# A nanobody against a Streptomyces CdiI immunity domain

The starting design is a 123-residue nanobody that takes up no well-defined position on its target, a CdiI immunity protein domain-containing protein from Streptomyces. Every structure and outcome here comes from computation, not from an assay.

Target sequence: MDTNGTTPVADLLHWRGELPSLIKDAYAAETPAFLTRAHAAAATSKLLTGRARPDELTDWAQAVEFLEDLDFEAGQVDLLTQFLIEISTPELFEPITVELCRRWHHRLTRPTLPSSLEG

Starting design: EVQLVESGGGLVQPGGSLRLSCAASGFTVRSPFSSWVRQAPGKGLEWVAVIFRRHGAPDYVDSVKGRFTISRDNAKKSLYLQMNSLRAEDTAVYYCARRSMNLESGSIGQWVRGQGTLVTVSS

Structure prediction before any mutation:
């Protein structure tokens, strides 16, 4: 239940502050989380504008990935799943770089396709 | 600390099936397993399957959709990958991979994976 227009989970998804505190508060609250393309795009923008380091973007993605009550924007499950896995595990996929974030920001800000076309 | 042990790999003919298991031990987190990844000979790692949502709806890389099924048993702290209709291109070392989290400190731990289990699909 949203009590003051924001919740600890919403603060984490919007990355409103320092990650250790955001993670602690979000996980204590255990409210439902809905990840959107906008949240992901804003996170990549933080890196692209120099407001976050690559390791911080990975930490953010890991924190979101570990939310037990996490769901995704309708029609975007495959896109956001791929985003989270790649960003949260650079040691298994590819390093977090400006080029990677630029590619992801582009994919995340394209016009939305109907879910029947994307799967 | 979380330790992961993969098992169930082996040599199988094209069209065959294998079931991989991943057992976790050590510190238990709310969502102890999230994914299977694989590494084909001479190639980088590729994610294969993931479960990290409350609904338990899994997702798969396109090349395995309809053939592989990920599942978990929280009571046994185990993650499984049922692989059907195996193809030569599925030959790889398969790893289960996850991260732990310390709720009290708000710290995310290192990615943990086991030694892997080799799947060879060859006629």
């Amino acid at each position: 239940m949203d009590t003051n227009g924001t919740t600890p989970v919403a603060d984490l998804l919007h990355w409103r502050g320092e990650l250790p505190s955001l993670i602690k508060d979000a996980y204590a609250a255990e409210t439902p989380a809905f990840l959107t393309r906008a949240h992901a795009a804003a996170a990549t923008s933080k890196l692209l504008t120099g407001r976050a380091r690559p390791d911080e973007l990975t930490d953010w993605a890991q924190a979101v990935e570990f939310l037990e009550d996490l769901d995704f924007e309708a029609g975007q499950v495959d896109l956001l799943t791929q985003f989270l896995i790649e960003i949260s595990t650079p040691e298994l996929f590819e390093p977090i770089t400006v080029e990677l974030c630029r590619r992801w920001h582009h994919r995340l800000t394209r016009p939305t396709l109907p879910s029947s076309l994307e799967g | 600390e979380v330790q992961l042990v993969e098992s169930g790999g082996g040599l199988v003919q094209p069209g065959g099936s294998l079931r991989l298991s991943c057992a976790a031990s050590g510190f238990t987190v709310r969502s102890p397993f999230s994914s299977w990844v694989r590494q084909a000979p001479g190639k980088g790692l590729e994610w294969v399957a993931v479960i990290f949502r409350r609904h338990g709806a899994p997702d798969y890389v396109d090349s395995v959709k309809g053939r592989f099924t990920i599942s978990r048993d929280n009571a046994k702290k185990s993650l499984y990958l049922q692989m059907n209709s195996l193809r030569a291109e599925d030959t790889a070392v398969y790893y289960c991979a996850r991260r732990s989290m310390n709720l009290e400190s708000g710290s995310i731990g290192q990615w943990v994976r086991g030694q892997g289990t080799l799947v060879t699909v060859s006629s």

Each candidate is made from, and compared with, the best design so far, called the incumbent. Replacements are always in the binder, and numbering is sequential along each chain rather than by an antibody scheme.

## The CDR2 and CDR3 loops

The H55→F variant parallels the starting design in predicted binding. This CDR2 replacement exchanges a polar ring for a hydrophobic one, but neither design is placed reliably enough to assign contacts. The starting design remains the incumbent.

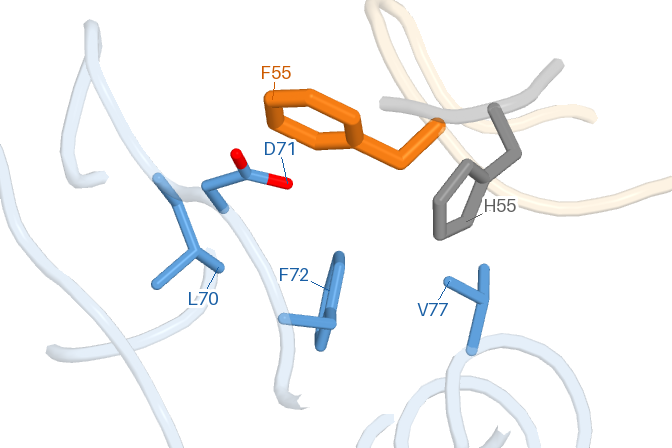
H55→F near target L70, D71, F72 and V77, with the old binder overlaid on the new pose (old side chain gray, new one orange, target residues blue). Dashes in these pictures mark polar contacts in a single prediction; some don't hold up in repeat predictions, and the text doesn't count them.

Predicted binding strength for V50→N/R99→V is lower than for the incumbent. CDR2 gains a polar amide and CDR3 loses a positive charge. The complex is still undefined, so no contact explains the decline, and the pair is dropped.

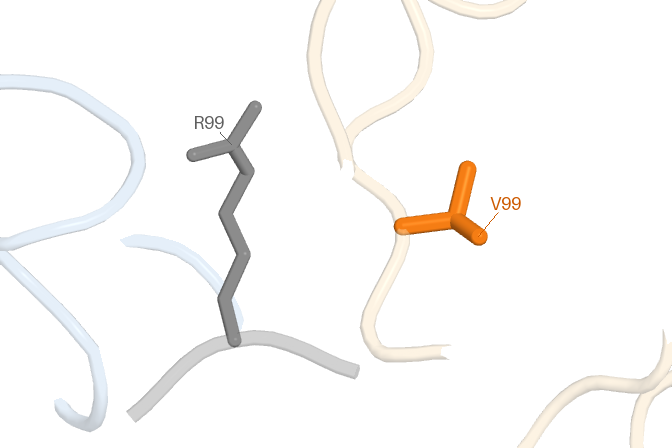
R99→V, with the old binder overlaid on the new pose and no target residue near enough to draw.

Introducing M101→L/W111→L greatly raises predicted affinity, and this candidate becomes the incumbent. The binder now has a definite seat, with its L101 against target F66 and its L111 against target T89, E91 and L92. Leucine may fit these surfaces better than flexible methionine or bulky tryptophan, although the two CDR3 replacements cannot be credited separately.

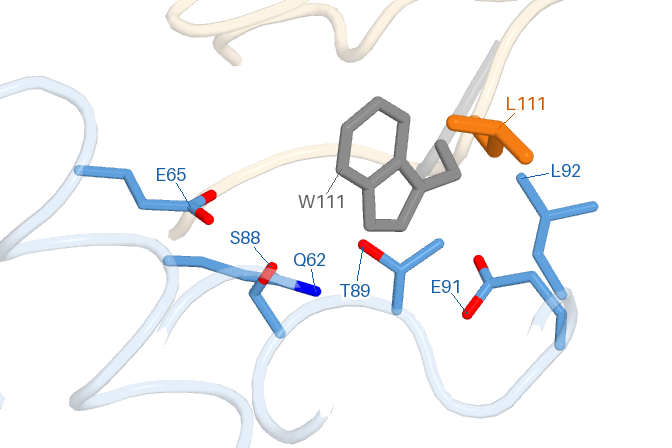
W111→L among target Q62, E65, S88, T89, E91 and L92.

Modeling suggests that R30→G/L101→V/L111→Y loosens binding, and the incumbent stays. Glycine removes the side chain that forms a salt bridge with target E68, valine shortens the one on target F66, and tyrosine enlarges the one on the target's T89–L92 loop. The binder's position becomes uncertain again, and any of the three could be responsible.

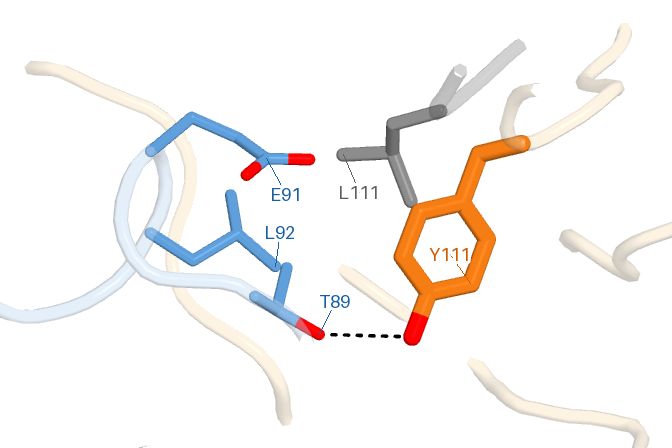
L111→Y beside target T89, E91 and L92.

## The target surfaces around E65 and I85

The replacement P32→S is computed to be neutral for binding and is not retained. In CDR1, proline and serine both rest on target E65 and F66, and serine adds a hydrogen bond to E65. Binder R30 also gains contact with target F66, and binder F52 with target L84. A new hydrogen bond may do no more than repay the cost of displacing water.

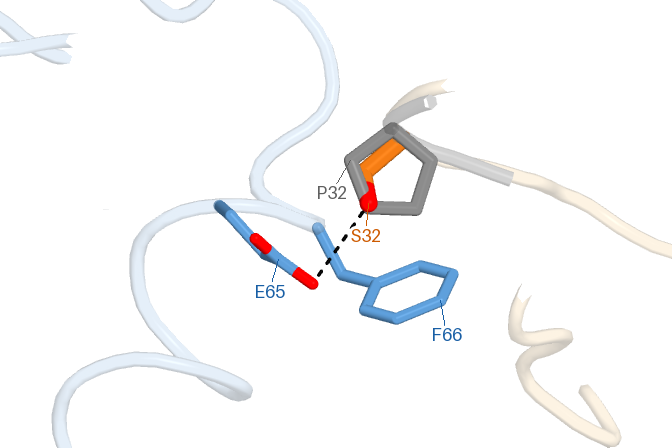
P32→S beside target E65 and F66.

The predicted effect of V50→Y/R54→S/S107→F on binding is an improvement, and all three are carried forward. Where valine meets only target I85, tyrosine also reaches F93. Serine gives up the salt bridge from binder R54 to target D69, and position 107 has no persistent contact before or after. Nearby, binder F52 gains target E65 and F72. Wider hydrophobic coverage by Y50 is a plausible cause, but it is not tested alone.

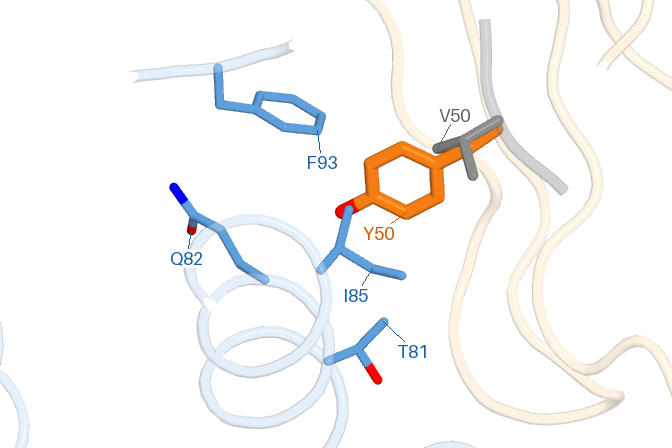
V50→Y with target T81, Q82, I85 and F93.

The Y50→L/R53→I variant falls far below the incumbent in predicted binding and is discarded. Leucine only grazes target I85 and misses F93. Isoleucine loses the hydrogen bonds that binder R53 makes to the backbone of target E65 and L67, along with its contact on L70. Hydrophobic character alone apparently cannot stand in for the reach and bonding of this pair.

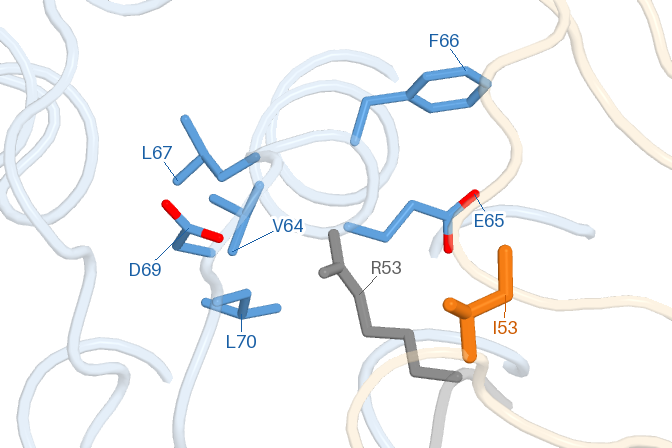
R53→I near target E65, F66, L67, D69 and L70.

Computed binding strength for F33→L is about level with the incumbent, which keeps its phenylalanine. Either side chain lies against target I85, suggesting that an aliphatic group can serve here at this stage. Binder R99 loses its salt bridge to target E65 and its hydrogen bonds to S88 and T89, while binder R53 gains a bond to the backbone of target E68, with no evident net cost.

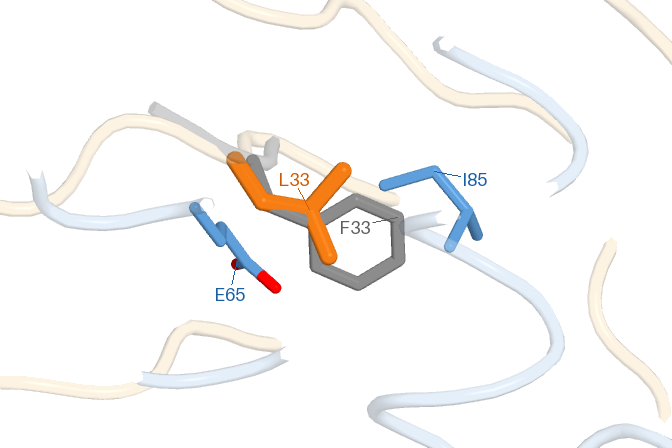
F33→L with target E65 and I85.

Introducing F33→L/F52→Y/L111→R sharply lowers predicted affinity and leaves no dependable placement, so the incumbent stands. Binder F52 had been surrounded by target E65, L70, F72, T81 and I85, where an added hydroxyl may be hard to accommodate. Arginine brings a charge to where binder L111 met target L92. Since F33→L alone is tolerated, suspicion falls on the other two replacements or on the combination.

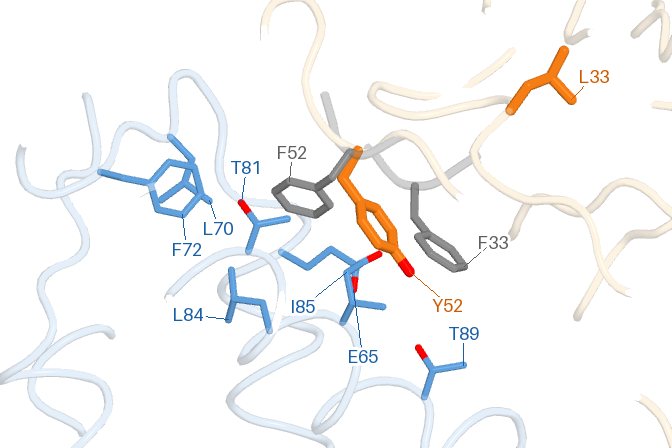
F52→Y and F33→L overlaid on the earlier design's pose, with target E65, L70, F72, T81, L84 and I85.

## The helical sites at V77 and Q62

The modeled complex suggests that A57→Y tightens binding, making this candidate the incumbent. Alanine merely brushes target D78, whereas the larger tyrosine lies against V77. Other contacts adjust: binder F33 gains target E65, T81 and L84, while binder F52 releases E65 and I85. The benefit belongs to this one replacement, though it may arise partly through that resettling.

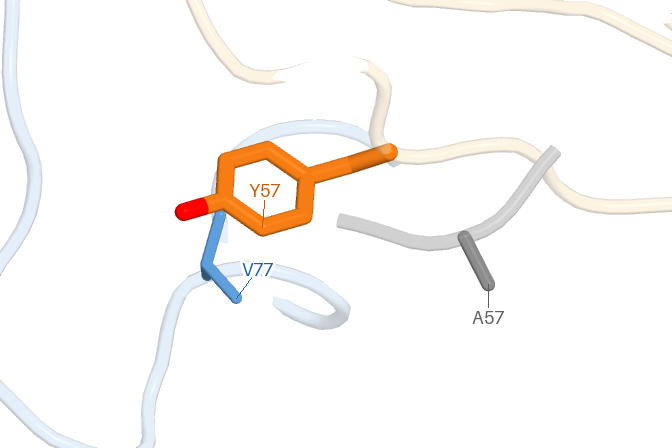
A57→Y beside target V77.

The replacement G109→T is predicted to favor binding and is adopted. Glycine makes no lasting contact, but threonine, with its hydroxyl and methyl groups, both hydrogen-bonds to target Q62 and rests against it. Binder I108 withdraws from target Q62 and F66, binder V29 reaches F66, and binder F107 now meets target I23 and Y27. Threonine may also help by restricting the shape of CDR3.

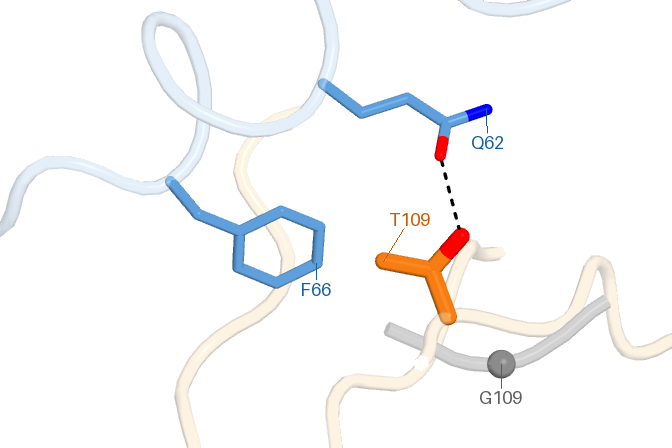
G109→T with target Q62 and F66.

## The aromatic contacts at F72, F93 and F66

The computed effect of F52→L/G56→P on binding is a large reduction, and neither is kept. Leucine retains target T81 but loses the ring contact with F72. Proline loses glycine's faint contact with target V77 and D78, and its restricted backbone may distort CDR2. Binder R30 regains its salt bridge with target E68, which evidently does not compensate.

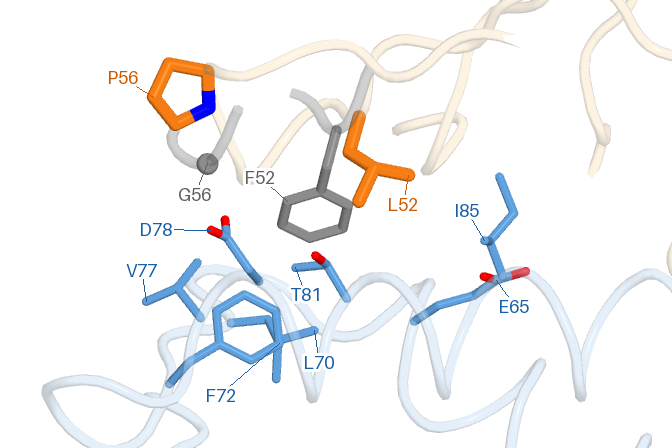
F52→L and G56→P near target L70, F72, V77, D78 and T81.

The Y50→V/R53→G/T109→S variant greatly underperforms the incumbent in predicted binding and is set aside. Each smaller residue surrenders something on the target: valine keeps I85 but loses F93, glycine loses the hydrogen bond to the L67 backbone, and serine fails to hold Q62 despite its hydroxyl. The whole binder also shifts, and the cost cannot be divided among the three.

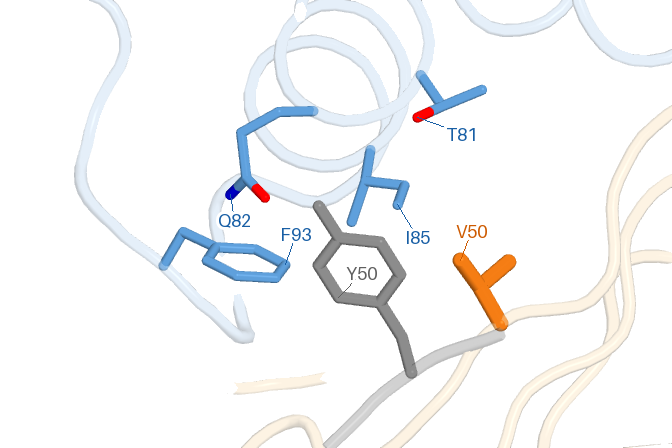
Y50→V with target T81, Q82, I85 and F93.

Predicted binding strength for F52→L/R99→Q/S100→R is far lower than for the incumbent, which is retained. Binder R99 had lain along target Q62 and F66, bonded to the S88 backbone and paired with E91. Neutral glutamine cannot form that salt bridge, and an arginine next door, where serine only skimmed F66, brings no rescue. With the placement now unresolved and F52 also replaced, the role of the charge remains an inference.

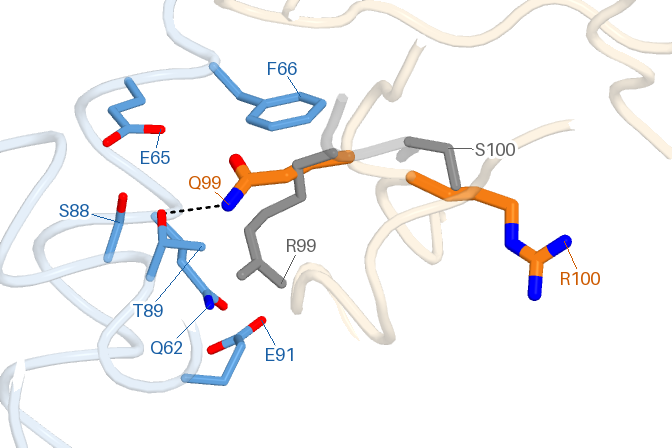
R99→Q and S100→R with target Q62, E65, F66, S88, T89 and E91.

Introducing P32→H/Y57→N/L111→H steeply lowers predicted affinity, and the incumbent is unchanged. Binder H32 keeps target F66 but not E65. In the incumbent, Y57 now rests on target D78 and makes a backbone hydrogen bond with it, and asparagine holds neither contact. Binder H111 lets go of target T89, E91 and L92. The binder moves, perhaps because several separate supports weaken at once.

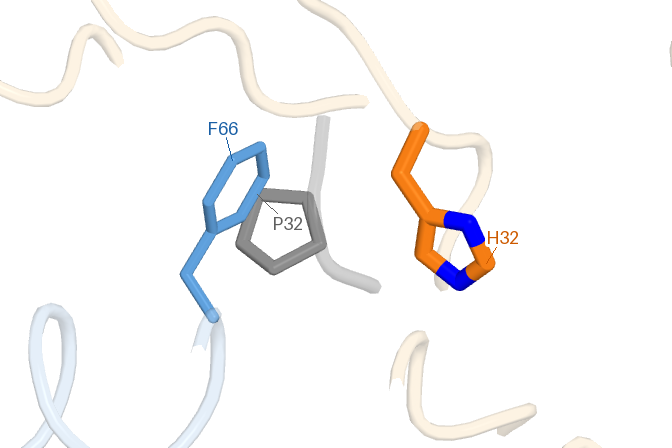
P32→H beside target F66, with the old binder overlaid on the new pose.

The modeled complex suggests that Y50→R/H55→Y/S100→F greatly loosens binding, so it is not taken up. Arginine stays on target I85 and hydrogen-bonds to T81 and Q82, but abandons F93. Binder Y55 only grazes target L70 and F72, whereas histidine sat against F72, and F100 engages target F66 no better than serine did. Binder F107 also leaves target I23 and Y27. The new polar bonds seem a poor exchange for the lost packing.

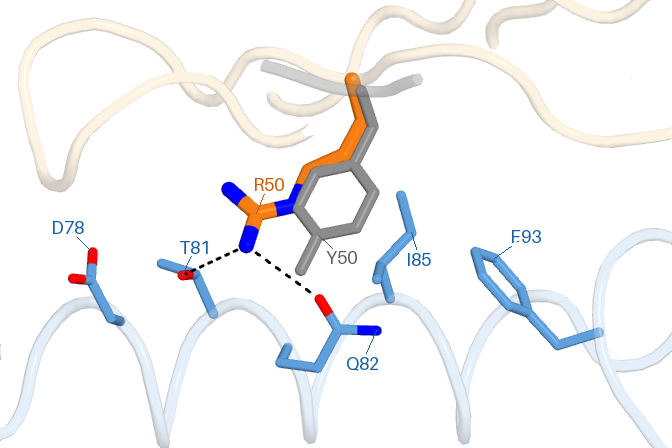
Y50→R among target D78, T81, Q82, I85 and F93.

The predicted effect of F33→D/G56→I/L111→K on binding is a large reduction, and the candidate, which finds no reliable seat, is rejected. Aspartate brings a negative charge to where binder F33 met target T81, L84, I85 and the acidic E65. Lysine replaces the leucine on the target's T89–L92 loop, and isoleucine adds bulk near target V77 and D78. Charging two hydrophobic contacts is a likely cause, though crowding at position 56 may contribute.

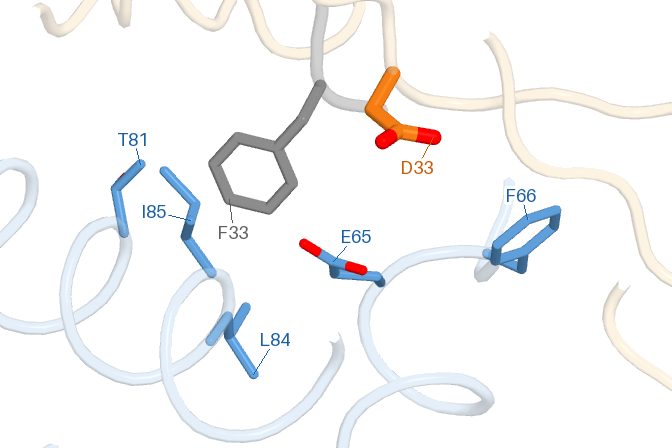
F33→D with target E65, F66, T81, L84 and I85.

## The interface as a whole

The best design carries V50→Y/R54→S/A57→Y/M101→L/S107→F/G109→T/W111→L. Its predicted binding is far better than that of the starting design, and its interface is modeled with confidence.

Final design: EVQLVESGGGLVQPGGSLRLSCAASGFTVRSPFSSWVRQAPGKGLEWVAYIFRSHGYPDYVDSVKGRFTISRDNAKKSLYLQMNSLRAEDTAVYYCARRSLNLESGFITQLVRGQGTLVTVSS

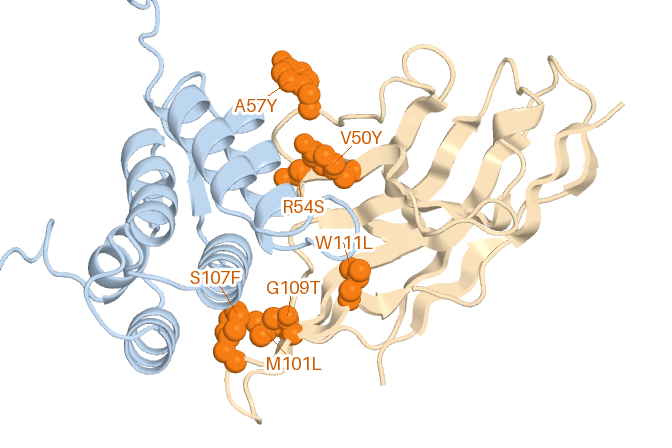
The final complex, with the target pale blue, the binder pale orange and the side chains that differ from the start as orange spheres.

The predictions favor broad hydrophobic coverage of this target. Its F66 gathers binder V29, P32, R99, L101 and F107, with F107 extending to target I23 and Y27. Its V77–I85 helical surface takes the binder's aromatic F33, Y50, F52 and Y57, although leucine is tolerated at 33 in an earlier design. Its T89–F93 loop is covered by binder L111 and Y50, helped by framework V37 and W47.

The favored polar groups mostly accompany this packing: threonine at 109 for target Q62, arginine at 99 for target S88 and E91, and arginine at 53 for the target backbone at L67. Only Y57 and T109 show their predicted benefit as single replacements. The other preferences rest on contacts and grouped changes.

The predictions disfavor candidates that put a charge at binder positions 33, 50 or 111, shrink the side chains at 50, 52 or 53, exchange L111 for a ring, or replace G56 with proline or isoleucine. They give no reason to trade established packing for extra hydrogen bonds or salt bridges, even on so acidic a surface.